# Side-chain substitutions in a minibinder against RelE

The target is the bacterial addiction module toxin RelE.

Target sequence: MNWRVTFYNEKVEKKTLSFPKGILANFLHIVEMMEEYGPALGMPYTASIRDDLFEIRAKGKEGIGRSLFCTIKGQEIIILHSFVKKSQKTPKKEIDLARKRMKEVKQS

Starting binder sequence: NPKATMQRLVILLGLAAMENEGDKESERQLRAAVAAGDAAEAKRVISAFGRKHSPELDRFAQRFFQ

Computed backbone of the complex, before any changes:
């Protein structure tokens, strides 16, 4: 119940704000559930990527909005990277960026 | 500000839904509330529209504009 979703930086916020409206609605629905029940919702809403990295899968008619996230102490969920891809698999390039940012936020 | 970001997302969804319904008055009211930085008025406008047209949007207003 005390979970809070935050964003790595303003750039990630702006990218998430740019999601098409169908994807945005599903993104907000998933955030609502994560803040209530915690980040481990499971498919079709979230998936484990690797190590401590997870993915929100916000499905809309425009494709799938993907927000890679991690958790830190204090029940905080940090959105590290947001993008839209029609493919089912998250590209390695996007995963690598999110892992780099995860390392930074966990070292703080 | 993560709370403000969630409110902005709900506002964007509200504006899109109001446009789809042709509810120009609700759209005008919401834009005015946003320009004034009036979160309470933005919540009221989105919730009133949501009660008529979208239970989901009403729920988002209640959740993210606490």
């Amino acid at each position: 119940m005390n979970w809070r979703v935050t964003f790595y930086n303003e750039k990630v916020e702006k990218k998430t704000l740019s999601f098409p409206k169908g994807i945005l609605a599903n993104f907000l629905h998933i955030v609502e559930m994560m803040e209530e029940y915690g980040p481990a919702l499971g498919m079709p809403y979230t998936a484990s990527i690797r190590d401590d990295l997870f993915e929100i899968r916000a499905k809309g008619k425009e494709g799938i909005g993907r927000s890679l996230f991690c958790t830190i102490k204090g029940q905080e969920i940090i959105i590290l990277h947001s993008f839209v891809k029609k493919s089912q698999k998250t590209p390695k390039k996007e995963i690598d960026l999110a892992r780099k940012r995860m390392k930074e936020v966990k070292q703080s | 500000n993560p709370k403000a970001t969630m409110q902005r997302l709900v506002i964007l969804l509200g504006l899109a839904a109001m446009e789809n319904e042709g509810d120009k008055e609700s759209e005008r009211q919401l834009r005015a509330a946003v320009a004034a930085g009036d979160a309470a008025e933005a919540k009221r406008v989105i919730s009133a529209f949501g009660r008529k047209h979208s239970p989901e949007l009403d729920r988002f207003a209640q959740r993210f504009f606490q």

All structures and binding effects described here are predicted by computation, and none has been measured at the bench.

## Step 1: Lys3 to His and Arg63 to Tyr

Binder Lys3, in a loop, has no lasting contact with the target. Binder Arg63, on helix 4, lies against target Glu32, hydrogen-bonds to its backbone and forms a salt bridge with target Glu36.

The double mutant looks like a large improvement in predicted binding, and it becomes the current lead. Both new side chains hydrogen-bond to target Glu35, and the tyrosine stays against Glu32. Elsewhere, binder Met6, Leu9 and Phe60 gain contacts, while Pro2 and Arg59 lose some. Reaching Glu35 probably outweighs the lost salt bridge, though this step cannot divide the credit between the substitutions.

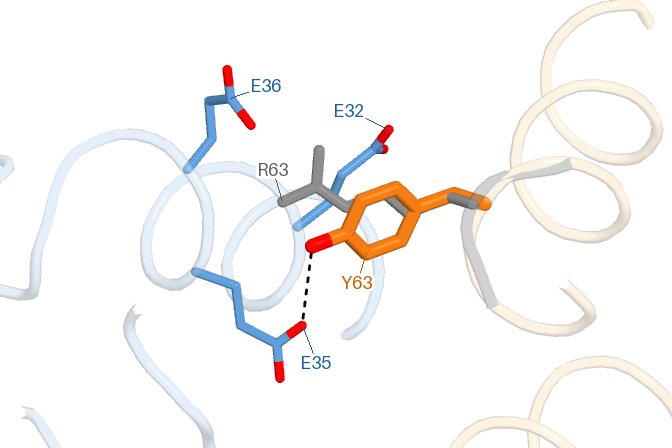
Arg63 to Tyr beside target Glu32, Glu35 and Glu36, with the old side chain gray, the new one orange and target residues blue. Here and below, any dashes link polar atoms that lie close in one sampled model; a bond that most other predictions lack is treated as absent in the text.

## Step 2: Leu13 to Asp

Binder Leu13, on helix 1, sits among target Lys21, Leu24, Ala25 and Leu28.

The binder with Asp13 is predicted to bind far less avidly than the current lead, so leucine stays. The variant cannot be placed reliably on the target. Burying a carboxylate on this mostly nonpolar patch likely costs more than the nearby lysine can repay.

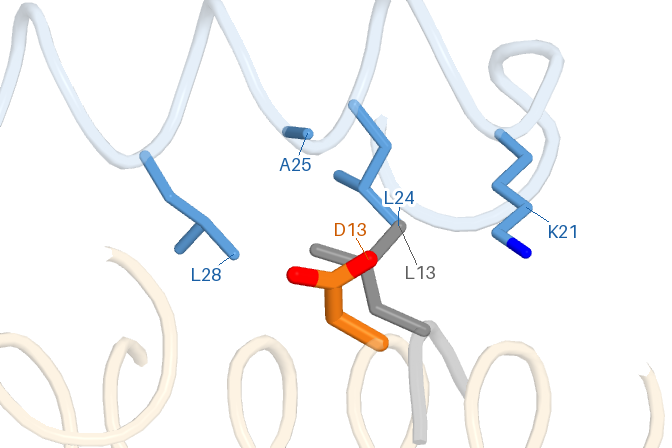
Leu13 to Asp, with target Lys21, Leu24, Ala25 and Leu28.

## Step 3: Thr5 to Ala

Binder Thr5, on helix 1, touches target Phe7 and Glu13 and hydrogen-bonds to the latter.

For the Ala5 variant, predicted affinity rises, making it the current lead. Alanine touches the same residues without the hydrogen bond. Binder Leu12, Arg59 and Tyr63 gain packing, while Leu9 leaves target Thr16. A small, unbranched residue may fit better here, and alanine also favors a helix more than threonine does.

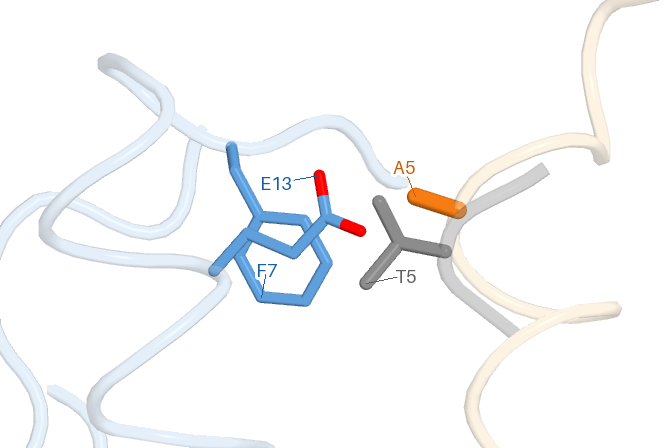
Thr5 to Ala, with target Phe7 and Glu13.

## Step 4: Arg8 to Pro

Binder Arg8, on helix 1, forms a salt bridge with target Glu13.

With Pro8 in place, the target is expected to be engaged far worse than by the current lead, which keeps arginine. No trustworthy bound arrangement emerges. Proline removes the charge and lacks the backbone NH that a helix needs, so it may disturb both the salt bridge and helix 1.

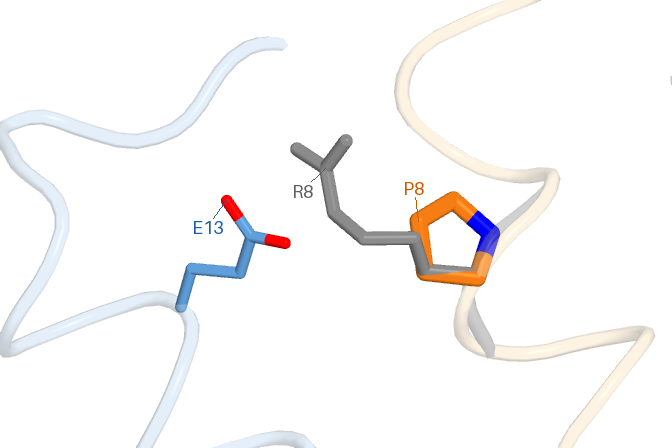
Arg8 to Pro, overlaid on the earlier design's pose, with target Glu13.

## Step 5: Phe60 to His

Binder Phe60, on helix 4, rests on target Ala25, Leu28 and His29.

Honestly, the His60 mutant looks like a large predicted setback, and it is dropped. Histidine still reaches Ala25 and Leu28 but not His29, and binder Val10 loses touch with target Leu28. The smaller, more polar ring probably covers this surface less well.

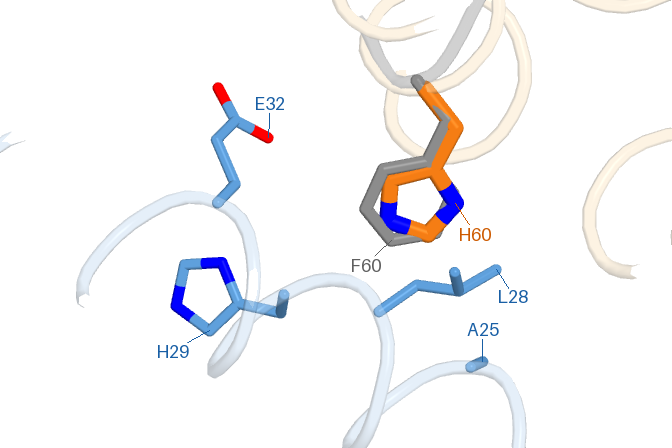
Phe60 to His, with target Ala25, Leu28, His29 and Glu32.

## Step 6: Leu9 to Trp and Phe60 to Ile

Binder Leu9, on helix 1, nestles among target Leu17, Leu24, Phe27 and Leu28. Binder Phe60 covers target Ala25, Leu28 and His29.

The binder with both substitutions is expected to bind far less avidly than the current lead, and neither is kept. Its placement is too uncertain to assign contacts. Tryptophan may overfill the leucine's site and isoleucine may underfill the ring's, but either alone could explain the loss.

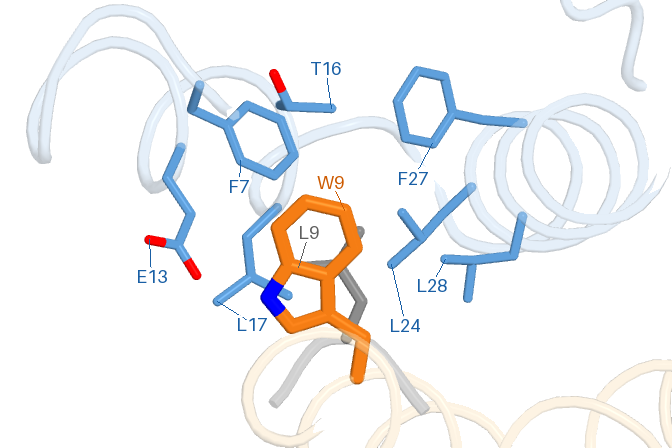
Leu9 to Trp, with target Phe7, Glu13, Thr16, Leu17, Leu24, Phe27 and Leu28.

## Step 7: Phe64 to Asn

Binder Phe64, on helix 4, lies across target Leu28, Val31 and Glu32.

For the Asn64 variant, computed affinity falls steeply relative to the current lead, so phenylalanine remains. The modelled complex has no dependable geometry. A short polar amide is probably a poor replacement for a ring that shields leucine and valine from water.

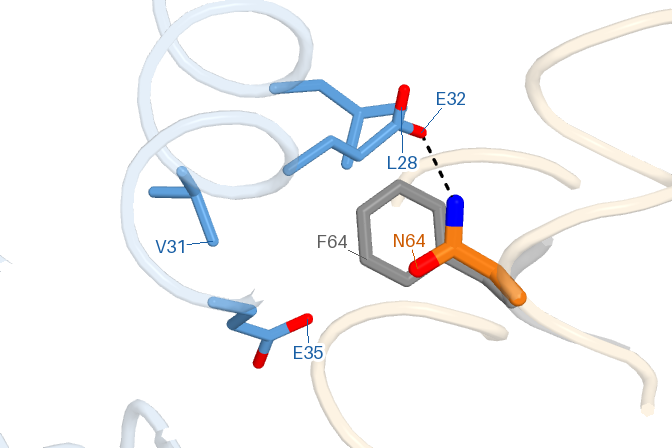
Phe64 to Asn, with target Leu28, Val31, Glu32 and Glu35.

## Step 8: Arg59 to Asn and Phe60 to Gly

Binder Arg59, on helix 4, hydrogen-bonds to target His29 and lies against Glu32 in a salt bridge. Its neighbor Phe60 contacts target Ala25, Leu28 and His29.

With Asn59 and Gly60 in place, predicted engagement is far worse, and the current lead stands. Asparagine only grazes target Glu32, and glycine scarcely reaches Leu28 and Glu32. Binder Met6 also loses target Val5 and Phe27. Removing the ring likely matters, given step 5, but its share is not separated from the arginine's.

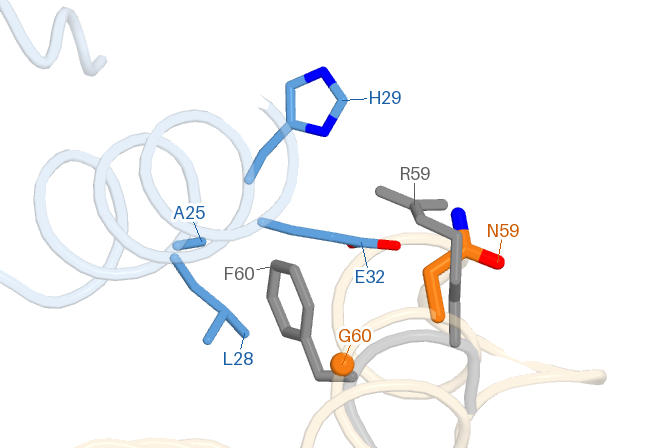
Arg59 to Asn and Phe60 to Gly, with target Ala25, Leu28, His29 and Glu32.

## Step 9: Ala17 to Leu

Binder Ala17, on helix 1, makes no consistent contact with the target.

The Leu17 mutant looks like an improvement in the predictions and becomes the current lead. The new leucine reaches target Lys21, while binder Leu12 gives up its contact there. The longer side chain plausibly helps by covering the hydrocarbon stem of that lysine.

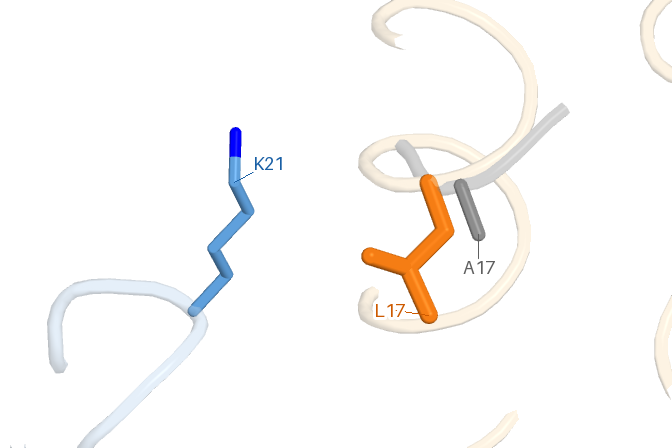
Binder Ala17 to Leu, with target Lys21.

## Step 10: Leu13 to Trp

In the current lead, binder Leu13 touches target Lys21 and Ala25.

The binder with Trp13 is predicted to bind far less avidly, and it is set aside. No binding mode is well supported, but the indole is probably too bulky. Together with step 2, this suggests that the site selects for both moderate size and nonpolar character.

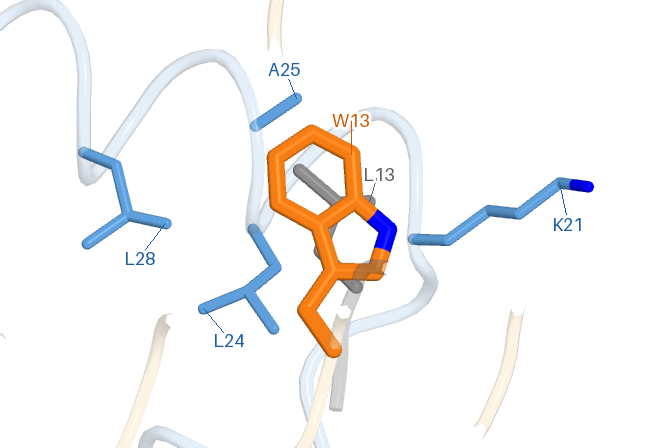
Leu13 to Trp, with target Lys21, Leu24, Ala25 and Leu28.

## Step 11: Tyr63 to Arg

Binder Tyr63 leans on target Glu32 and Glu35 and hydrogen-bonds to Glu35. This substitution restores the starting residue while leaving binder His3 in place.

For the Arg63 variant, predicted affinity falls sharply, so the current lead retains tyrosine. Arginine touches target Glu32 and regains the Glu36 salt bridge but misses Glu35. Binder Phe60 gains target Glu32, while binder Phe64 loses target Leu28. Tyr63 therefore matters in its own right, probably by combining ring packing with a hydrogen bond.

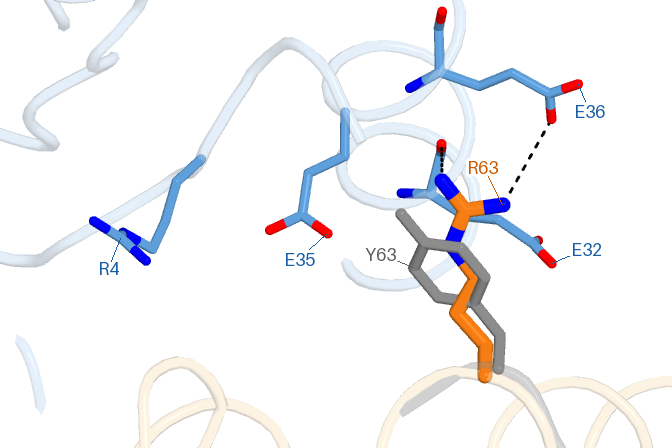
Tyr63 to Arg, with target Arg4, Glu32, Glu35 and Glu36.

## Step 12: Pro2 to Trp and Arg59 to His

Binder Pro2, in the loop before helix 1, touches target Arg4. Binder Arg59 pairs with target Glu32 through a salt bridge.

With Trp2 and His59 in place, modelled engagement is far worse than for the current lead, and both are discarded. Tryptophan contacts target Arg4 and Glu35, and the new histidine touches and hydrogen-bonds to Glu32. However, binder His3 loses its packing and hydrogen bond with target Arg4. That disruption, the missing salt bridge or both may be responsible.

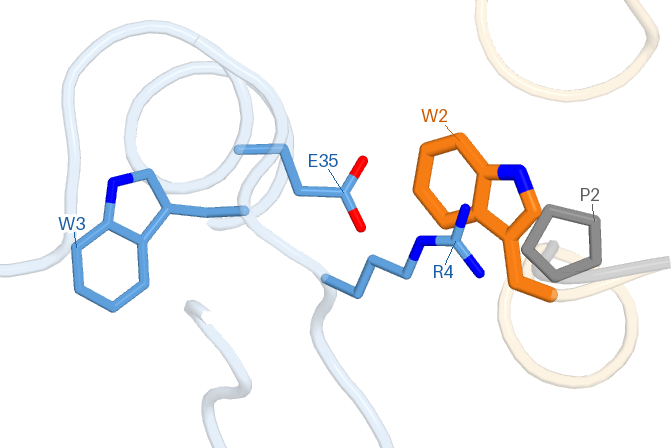
Pro2 to Trp, with target Trp3, Arg4 and Glu35.

## Step 13: Arg59 to Met

Here binder Arg59, the salt-bridge partner of target Glu32, changes alone.

Honestly, the Met59 mutant looks like a step backward in predicted binding, so arginine stays. Methionine finds no stable contact with the target. It is long but uncharged, which suggests that arginine contributes through its charged tip.

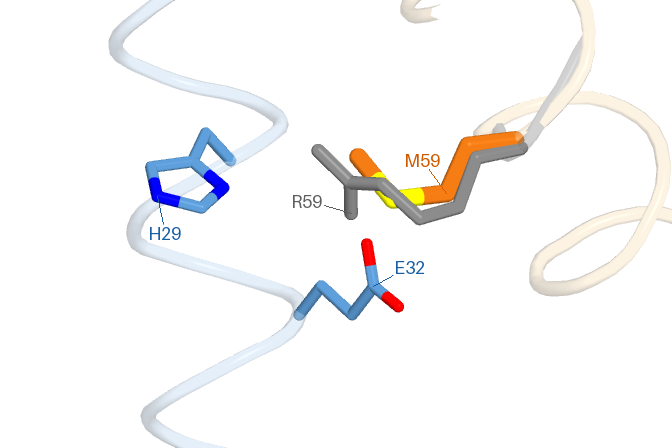
Arg59 to Met, with target His29 and Glu32.

## Step 14: Leu12 to Lys

Binder Leu12, on helix 1, rests against target Leu17.

The binder with Lys12 is expected to bind more avidly than the current lead and takes its place. Lysine contacts target Leu17 and Leu24 and hydrogen-bonds to the backbone of that Leu17. Its hydrocarbon stem seems to preserve the packing while its amine adds a polar anchor.

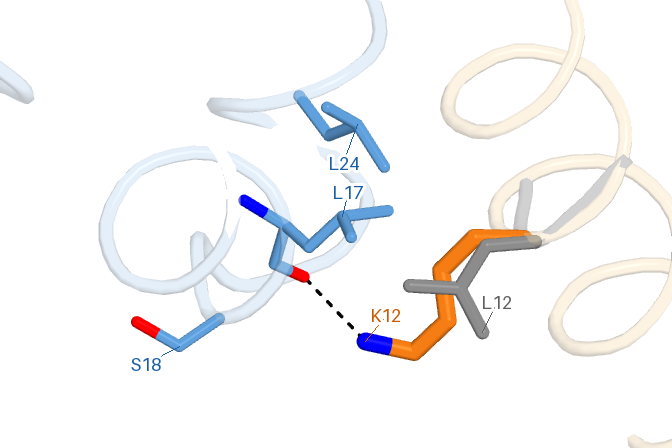
Leu12 to Lys, with target Leu17, Ser18 and Leu24.

## Step 15: Ala5 to Ser

Binder Ala5 now touches only target Phe7.

For the Ser5 variant, predicted affinity stays about level, and the current lead keeps alanine. Serine holds the Phe7 contact and hydrogen-bonds to target Glu13, as threonine does in the starting design. That bond apparently brings little net benefit, and threonine's disadvantage may lie in its branching.

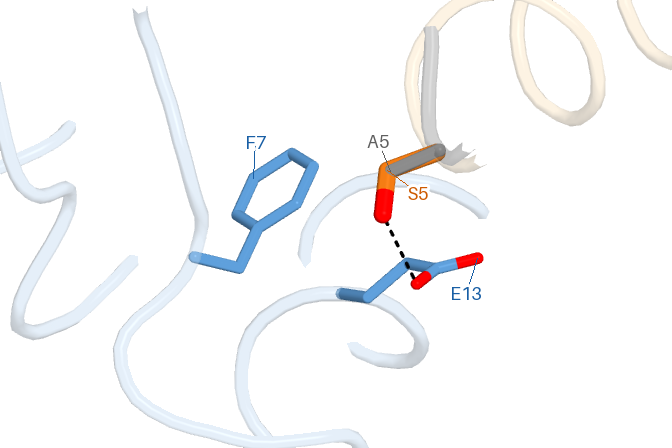
Ala5 to Ser, with target Phe7 and Glu13.

## Step 16: Val10 to Phe

Binder Val10, on helix 1, contacts target Leu28.

With Phe10 in place, the target is predicted to be engaged far worse than by the current lead, so valine remains. The ring still touches Leu28, and binder Leu9 and Leu13 even gain contacts. However, binder Met6, Arg59 and Phe60 lose their links to target Phe27, His29 and Ala25, respectively. These mixed changes do not explain so large a loss, though the ring may crowd neighboring side chains.

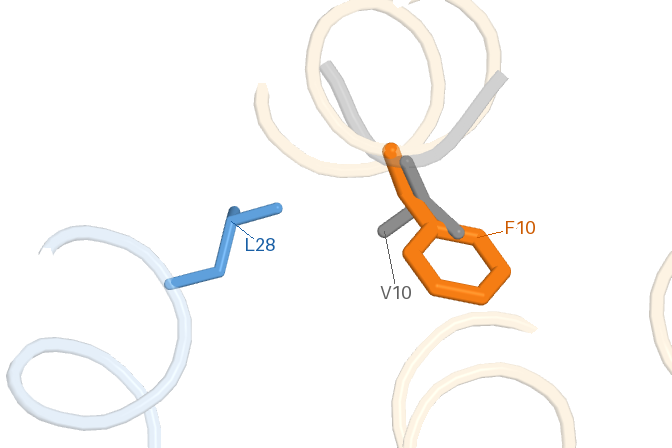
Val10 to Phe, with target Leu28.

## Step 17: Pro2 to Arg

Binder Pro2 sits against target Arg4.

The Arg2 mutant looks like a wash in the predictions, and proline is retained. Arginine makes the same contact despite the like charges, perhaps because the loop lets its tip point into water.

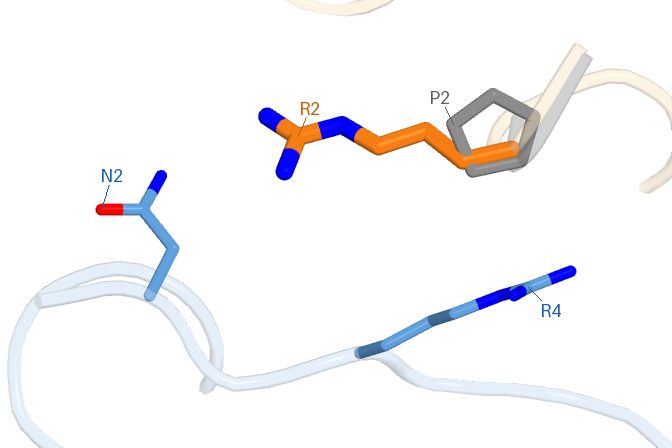
Pro2 to Arg, with target Asn2 and Arg4.

## The combined substitutions

The best design is the lead from step 14, which is predicted to bind far better than the start. It carries Lys3 to His, Thr5 to Ala, Leu12 to Lys, Ala17 to Leu and Arg63 to Tyr, and its interface is modelled with confidence.

Final binder sequence: NPHAAMQRLVIKLGLALMENEGDKESERQLRAAVAAGDAAEAKRVISAFGRKHSPELDRFAQYFFQ

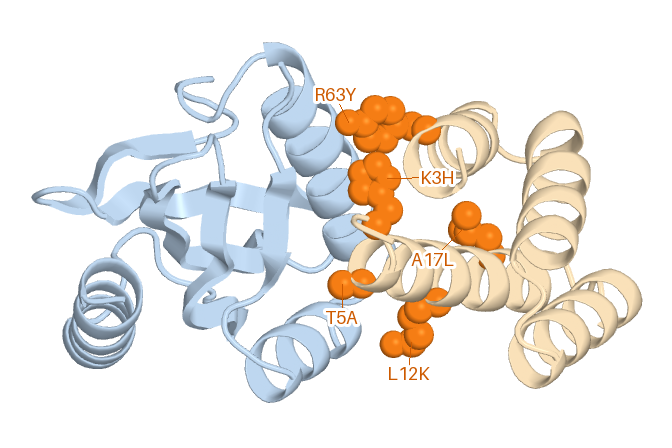
The whole final complex, with the target pale blue, the binder pale orange and side chains that differ from the start as orange spheres.

## What RelE wants from a binder

The predictions favor a closely fitted nonpolar center around target Leu28 and its neighbors Leu24, Ala25, Phe27 and Val31. The binder covers it with Met6, Leu9, Val10 and Leu13 from helix 1 and the rings of Phe60 and Phe64 from helix 4.

Around that center, they favor specific polar partners: binder Arg8 for target Glu13, binder Arg59 for target Glu32, binder Tyr63 for target Glu35, and binder Lys12 for the backbone of target Leu17. Binder His3 hydrogen-bonds to target Arg4 and Glu35, but it is never tested alone. Binder position 5 does best with alanine or serine, and position 2 accepts proline or arginine. Leucine is preferred to alanine at binder position 17, although its contact with target Lys21 does not persist in the final model.

On the binder, the predictions argue against large aromatics at positions 10 and 13, aspartate at 13, proline at 8, smaller polar residues at 60 and 64, methionine at 59 and arginine at 63. Tryptophan at 2 or 9 is also suspect, though each appears only alongside another substitution.